# Fitting a minibinder to a bacterial macro domain

The site on this bacterial macro domain-containing protein posed a mixed chemical problem. Leucines and phenylalanines offered surface to bury, but they lay among charged side chains and strand backbone, which give up their water reluctantly unless offered a polar partner. All structures and outcomes here came from computation, not from experiment.

Target sequence: MITYTQGNLLADKAEALVNTVNCVGVMGKGIALAFREAFPLNYKLYRAACAAGEVQPGKLFIVSDFNLFYGQKRIINFPTKTDWRKPSQYEYVESGLKALVGHLNANPVATLALPALGCGNGGLNWERVKEMIESQLGDLPAAISVYEPA

Starting minibinder, 94 residues: DKKGKILFIKYNYLKEHREAVKEEIDDFEEKLKTGKASPTTEKKLEAAKKVYKMVEKQIAEIEKDEAFRKYYKKHKDTDVTKEIIKYAKDFPLR

The predicted pose of the binder on its target:
């Protein structure tokens, strides 16, 4: 079931949190910077994975990390850009959502928090991305909280 | 044997975590020293130091385990980055 909300995604009680990332290893602004500060192991391993060429559109990078205030989380780093200087593309969101469905089917969670993929600094249209999210994630058993653009 | 390998993977996961948390501590301390701190920087620093201590305790417990020590002797230079990523959900901080 998908529920729409606003606020601080990192404070969500969900078992899994989705972070939007580029493929070059920078978490410099927006929600990615908040993830960098809250989940330093995730950031360290994400940088290593980017340097190894293992972070690409359609390939999620997933780790467990811990924050004293937010707890233990499955962090799903979802590439929406190839480079932080370039815009997001709908095809990156589409392929990433397919990979996310595959991951969640193989590794279920009860609850998931998801941002407006590619819509902030990435420039994608929210209403179109919202339709993509509903189309691909709508039938999953997990309770999914989608954080709308501010 | 299996126990030793699992502990070796967890040990390396914890060392990566410790290093990442240490970098975060250093960044927060630099912000406090240079006047670049936000209202939450001190609370975040305090929390990071608690996580650092928790990770240190878990590392110390693994270093005492005989199955770990035996496996470590043979495999100490083995790169387990892929295994850390694959199994990280099984190593929650306690």

## Helix 1 and the C-terminal region

Following two replacements, tyrosine 13 to asparagine and isoleucine 85 to phenylalanine, the complex was predicted to be far less stable. The binder's Tyr13, in helix 1, had rested on target Leu41 and hydrogen-bonded to the backbone of target Ser64, while Ile85, in helix 4, met target Phe61. The mutant could not be placed reliably, so neither change could be singled out. The starting sequence remained the working design.

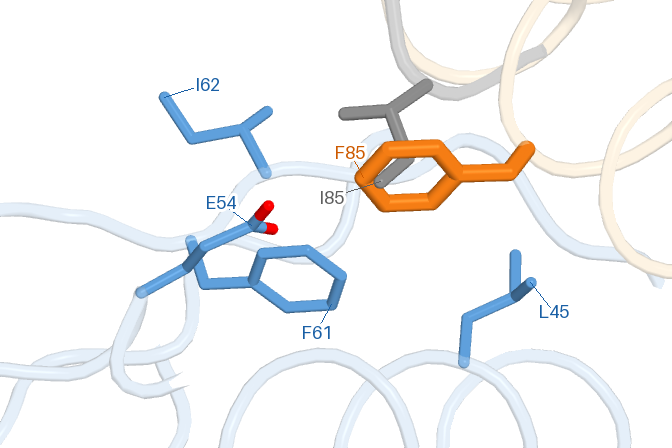
Isoleucine 85 (gray) to phenylalanine (orange), with target Leu45, Glu54, Phe61 and Ile62 in blue. These views use one predicted model apiece and draw its polar contacts as dashes; the text counts only contacts that most of the models share.

With glutamate 23 to proline, the modelled interface became far weaker. Glu23 had formed a salt bridge with target Arg47, and the mutant found no convincing binding arrangement. Proline removes both the charge and a backbone hydrogen-bond donor, so it may also have distorted helix 1.

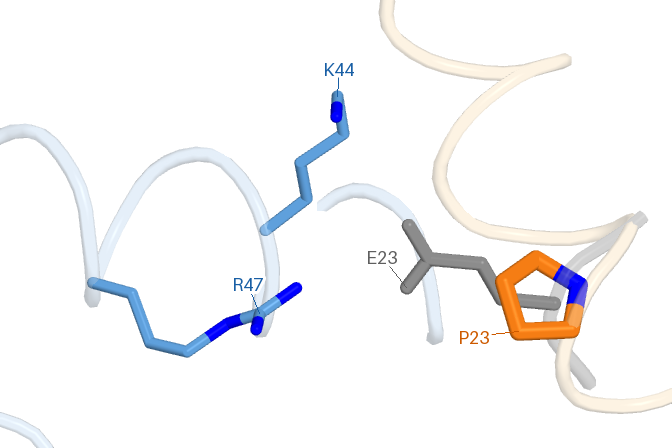
Glutamate 23 to proline, overlaid on the earlier pose, with target Lys44 and Arg47.

For glutamate 16 to isoleucine with lysine 89 to aspartate, binding was expected to be stronger than the working design's. Position 16 gave up its salt bridge to target Lys44, but isoleucine still lay against that residue and also reached Leu45. In the binder's C-terminal loop, Lys89 had only grazed target Ser64, whereas Asp89 paired with target Arg74. The binder's Glu23 also picked up a salt bridge to target Lys44, perhaps making good the lost one. Both replacements were kept, their separate contributions unknown.

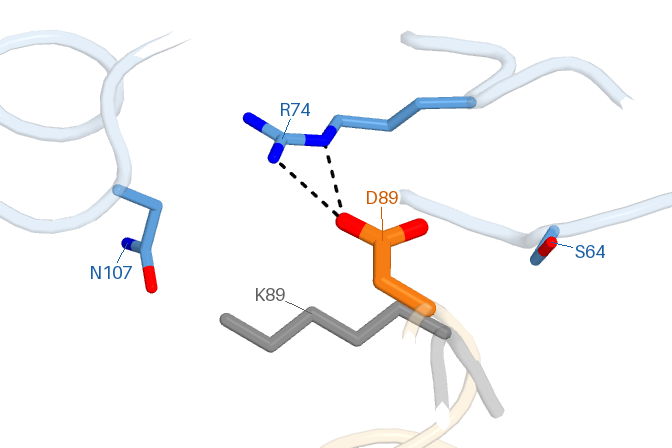
Lysine 89 to aspartate, with target Ser64, Arg74 and Asn107.

## Nonpolar side chains along the helices

Methionine 54 to leucine produced looser predicted binding than the working design. Both side chains reached from helix 2 to target Phe66, so no lost partner explained the result. Flexible, unbranched methionine may simply have followed the ring more closely.

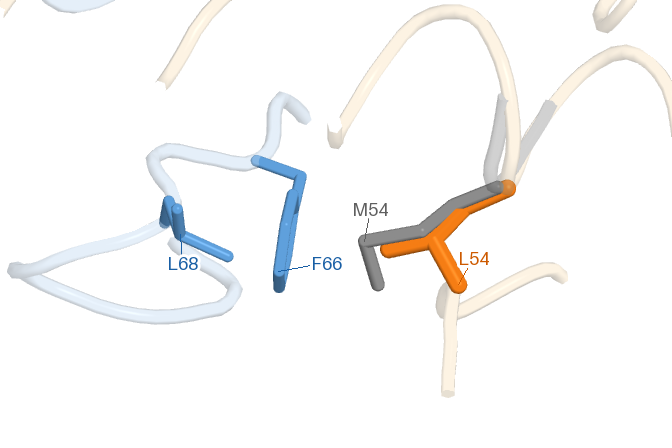
Methionine 54 to leucine, with target Phe66 and Leu68.

In the mutant combining tyrosine 13 to leucine and glutamate 19 to aspartate, computed engagement with the target faded. Leu13 still met target Leu41 but had no hydroxyl to offer the Ser64 backbone, while position 19 only brushed target Lys44 with either acid. The missing hydrogen bond seemed the likelier cause, although aspartate is also a poorer helix former.

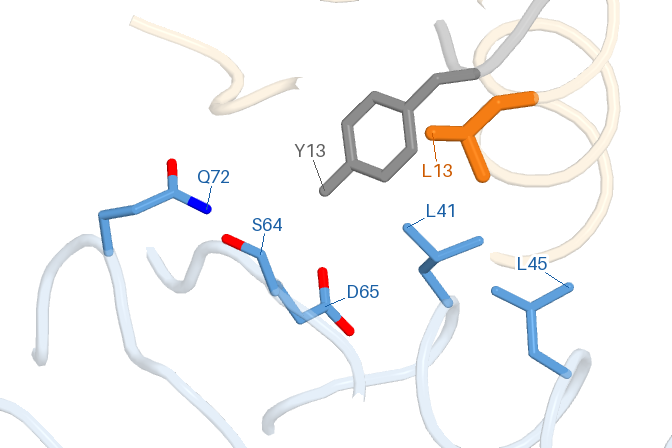
Tyrosine 13 to leucine, with target Leu41, Leu45, Ser64 and Asp65.

Swapped into the working design, isoleucine 59 to leucine left predicted binding about the same. This helix 2 position made no lasting contact with the target in either form. A new contact between binder Glu24 and target Glu37 brought no evident benefit, and the replacement was not kept.

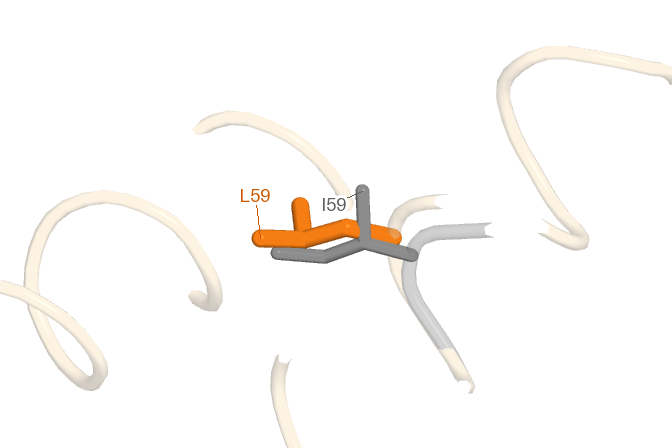
Isoleucine 59 to leucine, with no target residue near enough to draw.

After isoleucine 85 to leucine, the modelled complex was more stable. Ile85 had leaned on target Phe61; leucine held that contact and added Ala48 and Ala49 on a target helix. Moving the branch one carbon outward probably let the same nonpolar bulk span helix and strand. Leu85 joined the working design.

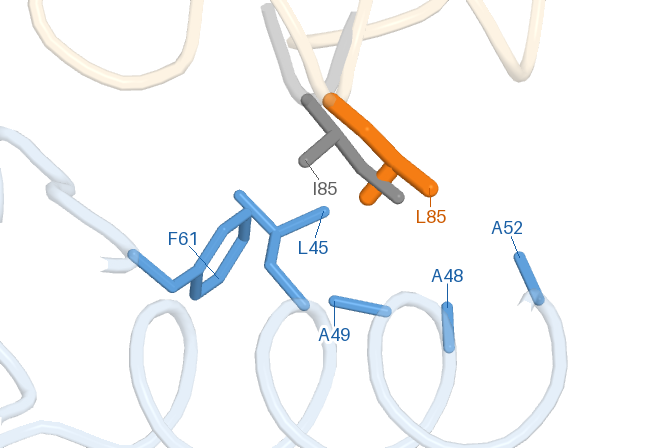
Isoleucine 85 to leucine, with the old binder overlaid on the new pose, near target Leu45, Ala48, Ala49 and Phe61.

## The target-facing side of helix 1

Under tyrosine 13 to leucine together with alanine 20 to glutamate, the predicted interface became far weaker. Tyr13 had covered target Leu41 and Leu45 and bonded to the Ser64 backbone, while the binder's Ala20 sat against target Pro40 and Lys44. No dependable pose emerged. Since the earlier Leu13 mutant had still docked, crowding by Glu20 was a plausible additional burden, though it was never tested alone.

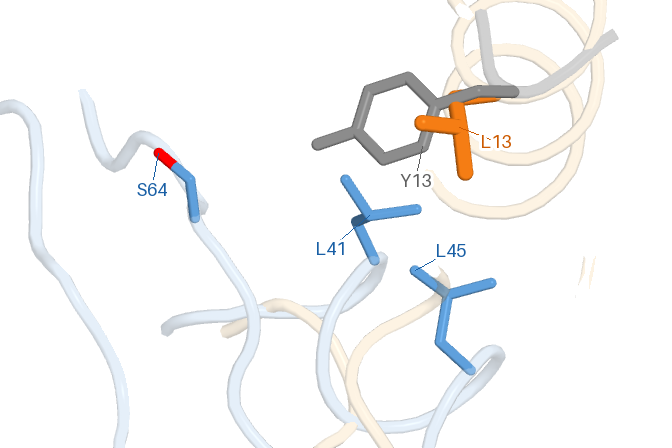
Tyrosine 13 to leucine, overlaid on the earlier pose, with target Leu41, Leu45 and Ser64.

For histidine 17 to phenylalanine, expected binding fell far below the working design's. The new ring kept histidine's contact with target Leu41 and added Phe66, but binder Ala88 lost touch with target Phe61. In the starting design His17 had hydrogen-bonded to target Asp65, so a larger, wholly nonpolar ring may have suited this partly polar spot poorly.

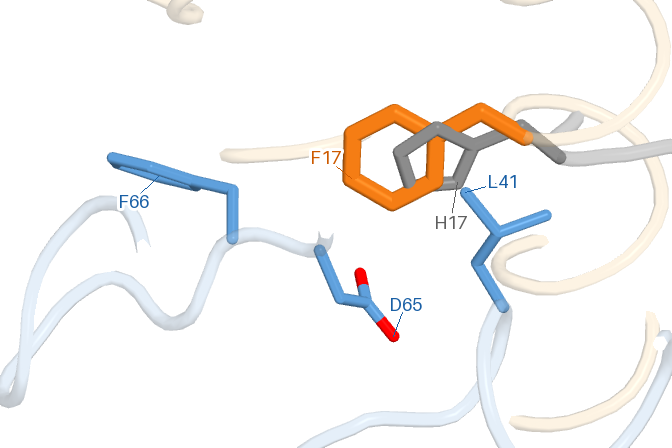
Histidine 17 to phenylalanine, with target Leu41, Asp65 and Phe66.

Histidine 17 to glycine, paired with aspartate 89 to proline, gave far looser predicted binding. His17 had touched target Leu41, and Asp89 by now lay against target Ile62 and Val63 rather than Arg74. The mutant's position on the target was uncertain. Glycine could have loosened the helix and proline could have constrained the loop, but the two effects were inseparable.

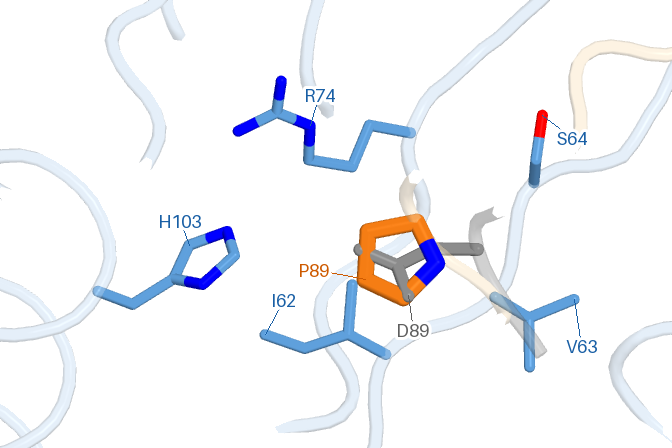
Aspartate 89 to proline, with target Ile62, Val63, Ser64 and Arg74.

With glutamate 24 to histidine, modelled engagement dropped sharply. Glu24 had only skimmed target Glu37 and Pro40, and histidine pressed against both. The binder shifted, however: its Leu85 left target Ala48 and Ala49, and its Ala88 left target Phe61. Closer contact here apparently came at the expense of the overall fit.

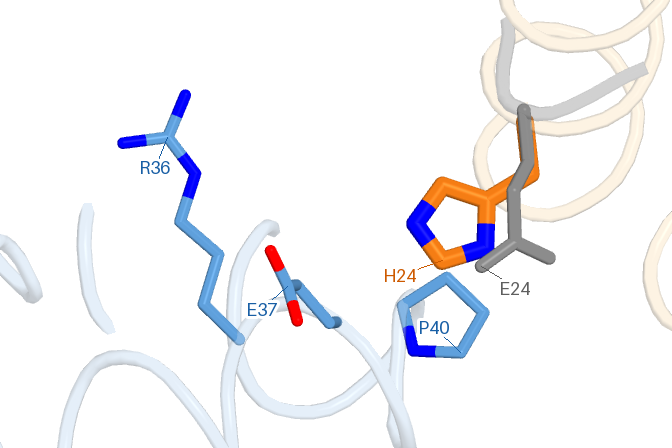
Glutamate 24 to histidine, with target Arg36, Glu37 and Pro40.

## The loop and the charged periphery

Introduced together, lysine 43 to alanine and alanine 88 to tyrosine scarcely altered predicted binding. Shortening binder Lys43 removed its contact with target Phe69. Ala88 had touched target Phe61 and Val63 and shared a backbone hydrogen bond with Ser64; tyrosine instead met target Ile62, Val63, Arg74 and His103, hydrogen-bonding to the last.

Elsewhere, binder His17 bonded to target Asp65, and binder Ala20 and Glu24 gained packing, while Tyr13 lost target Leu45 and Leu85 lost target Ala48 and Ala49. Gains and losses seemed to cancel, and neither replacement was kept.

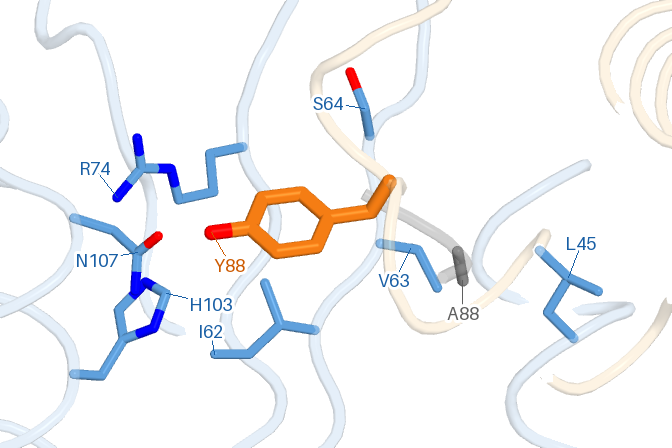
Alanine 88 to tyrosine, with target Ile62, Val63, Ser64, Arg74 and His103.

Following lysine 22 to glutamine, the computed complex was more stable. Neither side chain at this helix 1 position touched the target consistently, but binder Lys44 regained a salt bridge to target Glu37 that had been present at the start. Any effect was presumably indirect, and the contacts did not reveal how it arose. Gln22 was carried forward.

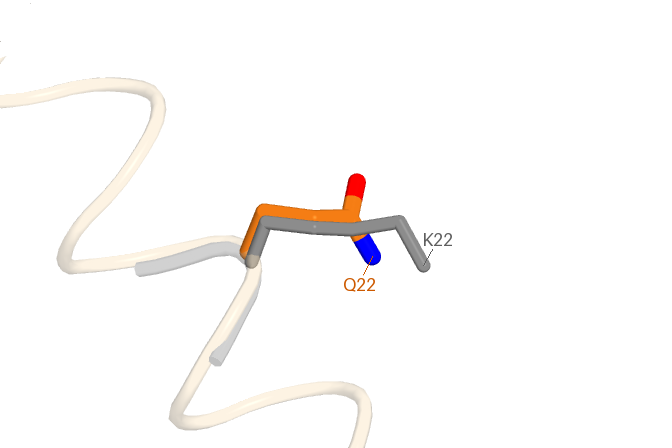
Lysine 22 to glutamine, with no target residue close enough to show.

Under alanine 47 to glutamate with aspartate 89 to lysine, the interface was predicted to become far weaker. The binder's Ala47, in helix 2, had nestled against target Leu68 and Phe69; glutamate retained only Leu68. Lys89 preserved the packing and backbone hydrogen bond with target Ile62 but traded Val63 for His103, and binder Ala88 lost target Phe61. A carboxylate beside a nonpolar loop and a charge reversal beside the strand could each have contributed.

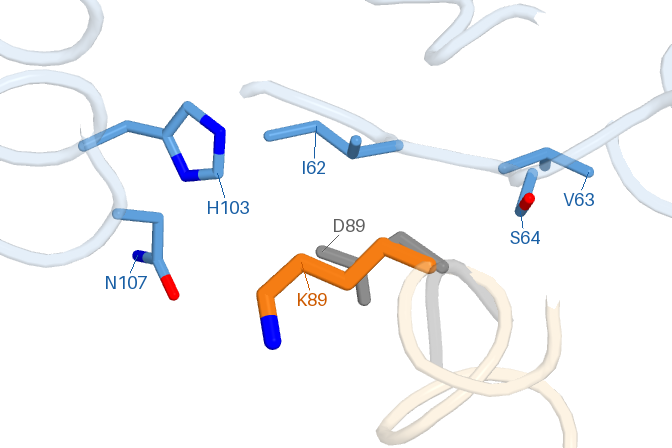
Aspartate 89 to lysine, with target Ile62, Val63, Ser64 and His103.

For glutamate 24 to lysine, binding was expected to be far weaker than the working design's. Glu24 had rested on target Pro40, and the mutant had no well-defined docking position. Histidine and lysine both removed a negative charge near target Arg36, which suggested an electrostatic cause, although no salt bridge was seen to support that idea.

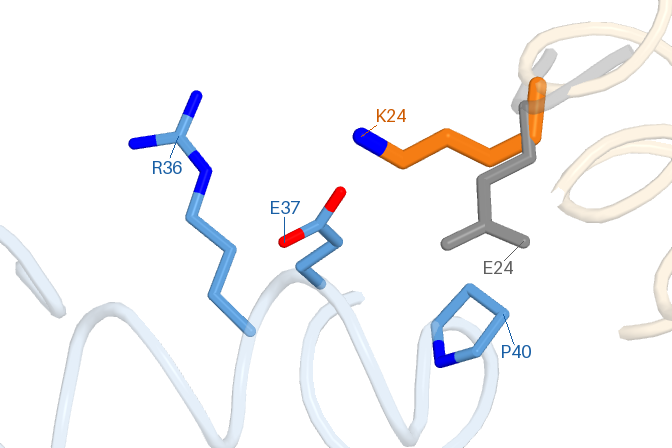
Glutamate 24 to lysine, overlaid on the earlier pose, with target Arg36, Glu37 and Pro40.

## The interface as a whole

The best design carried Ile16, Gln22, Leu85 and Asp89. Its interface was modelled with confidence, and its predicted binding was far better than the starting design's.

Final sequence: DKKGKILFIKYNYLKIHREAVQEEIDDFEEKLKTGKASPTTEKKLEAAKKVYKMVEKQIAEIEKDEAFRKYYKKHKDTDVTKEILKYADDFPLR

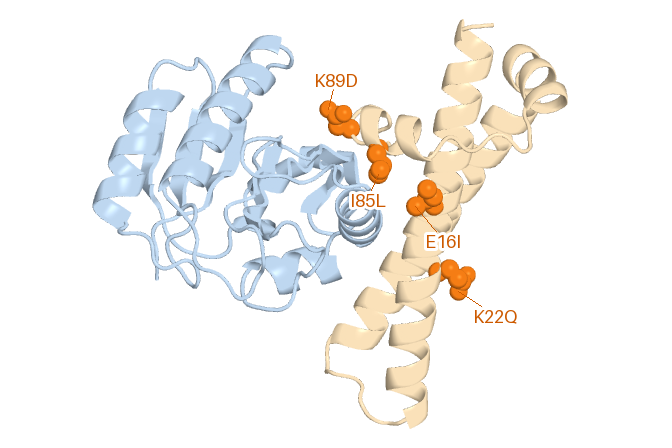
The final complex, with the target pale blue, the binder pale orange and the side chains that differ from the start as orange spheres.

The predictions favored a helix 1 that covered the target's Pro40, Leu41, Lys44 and Leu45 while supplying polar partners. In the binder, that meant a hydrogen-bonding aromatic at 13, a polar ring at 17, a small residue at 20, and glutamates at 19 and 23 to pair with target Lys44. Glutamate was also preferred at 24 despite its modest contact, and glutamine over lysine at 22. Nonpolar Ile16 and acidic Asp89 were favored as a pair.

Helix 2 met target Phe66, Leu68 and Phe69 with its own Ala47, Lys50, Val51 and Met54, the last preferred to leucine. Binder position 85 favored leucine, bridging the target's helix and Phe61. The loop then fastened through backbone hydrogen bonds, from Ala88 to target Ser64, from Asp89 to target Ile62, and from Leu93 and Arg94 to target Gln72.

The predictions argued against proline at binder position 23, phenylalanine at 17, and histidine or lysine at 24. Less certainly, since these came only in double mutants, they discouraged removing Tyr13, adding glutamate at 20 or 47, and placing glycine at 17, phenylalanine at 85 or proline at 89. Extra local packing earned no predicted advantage when contacts elsewhere were given up.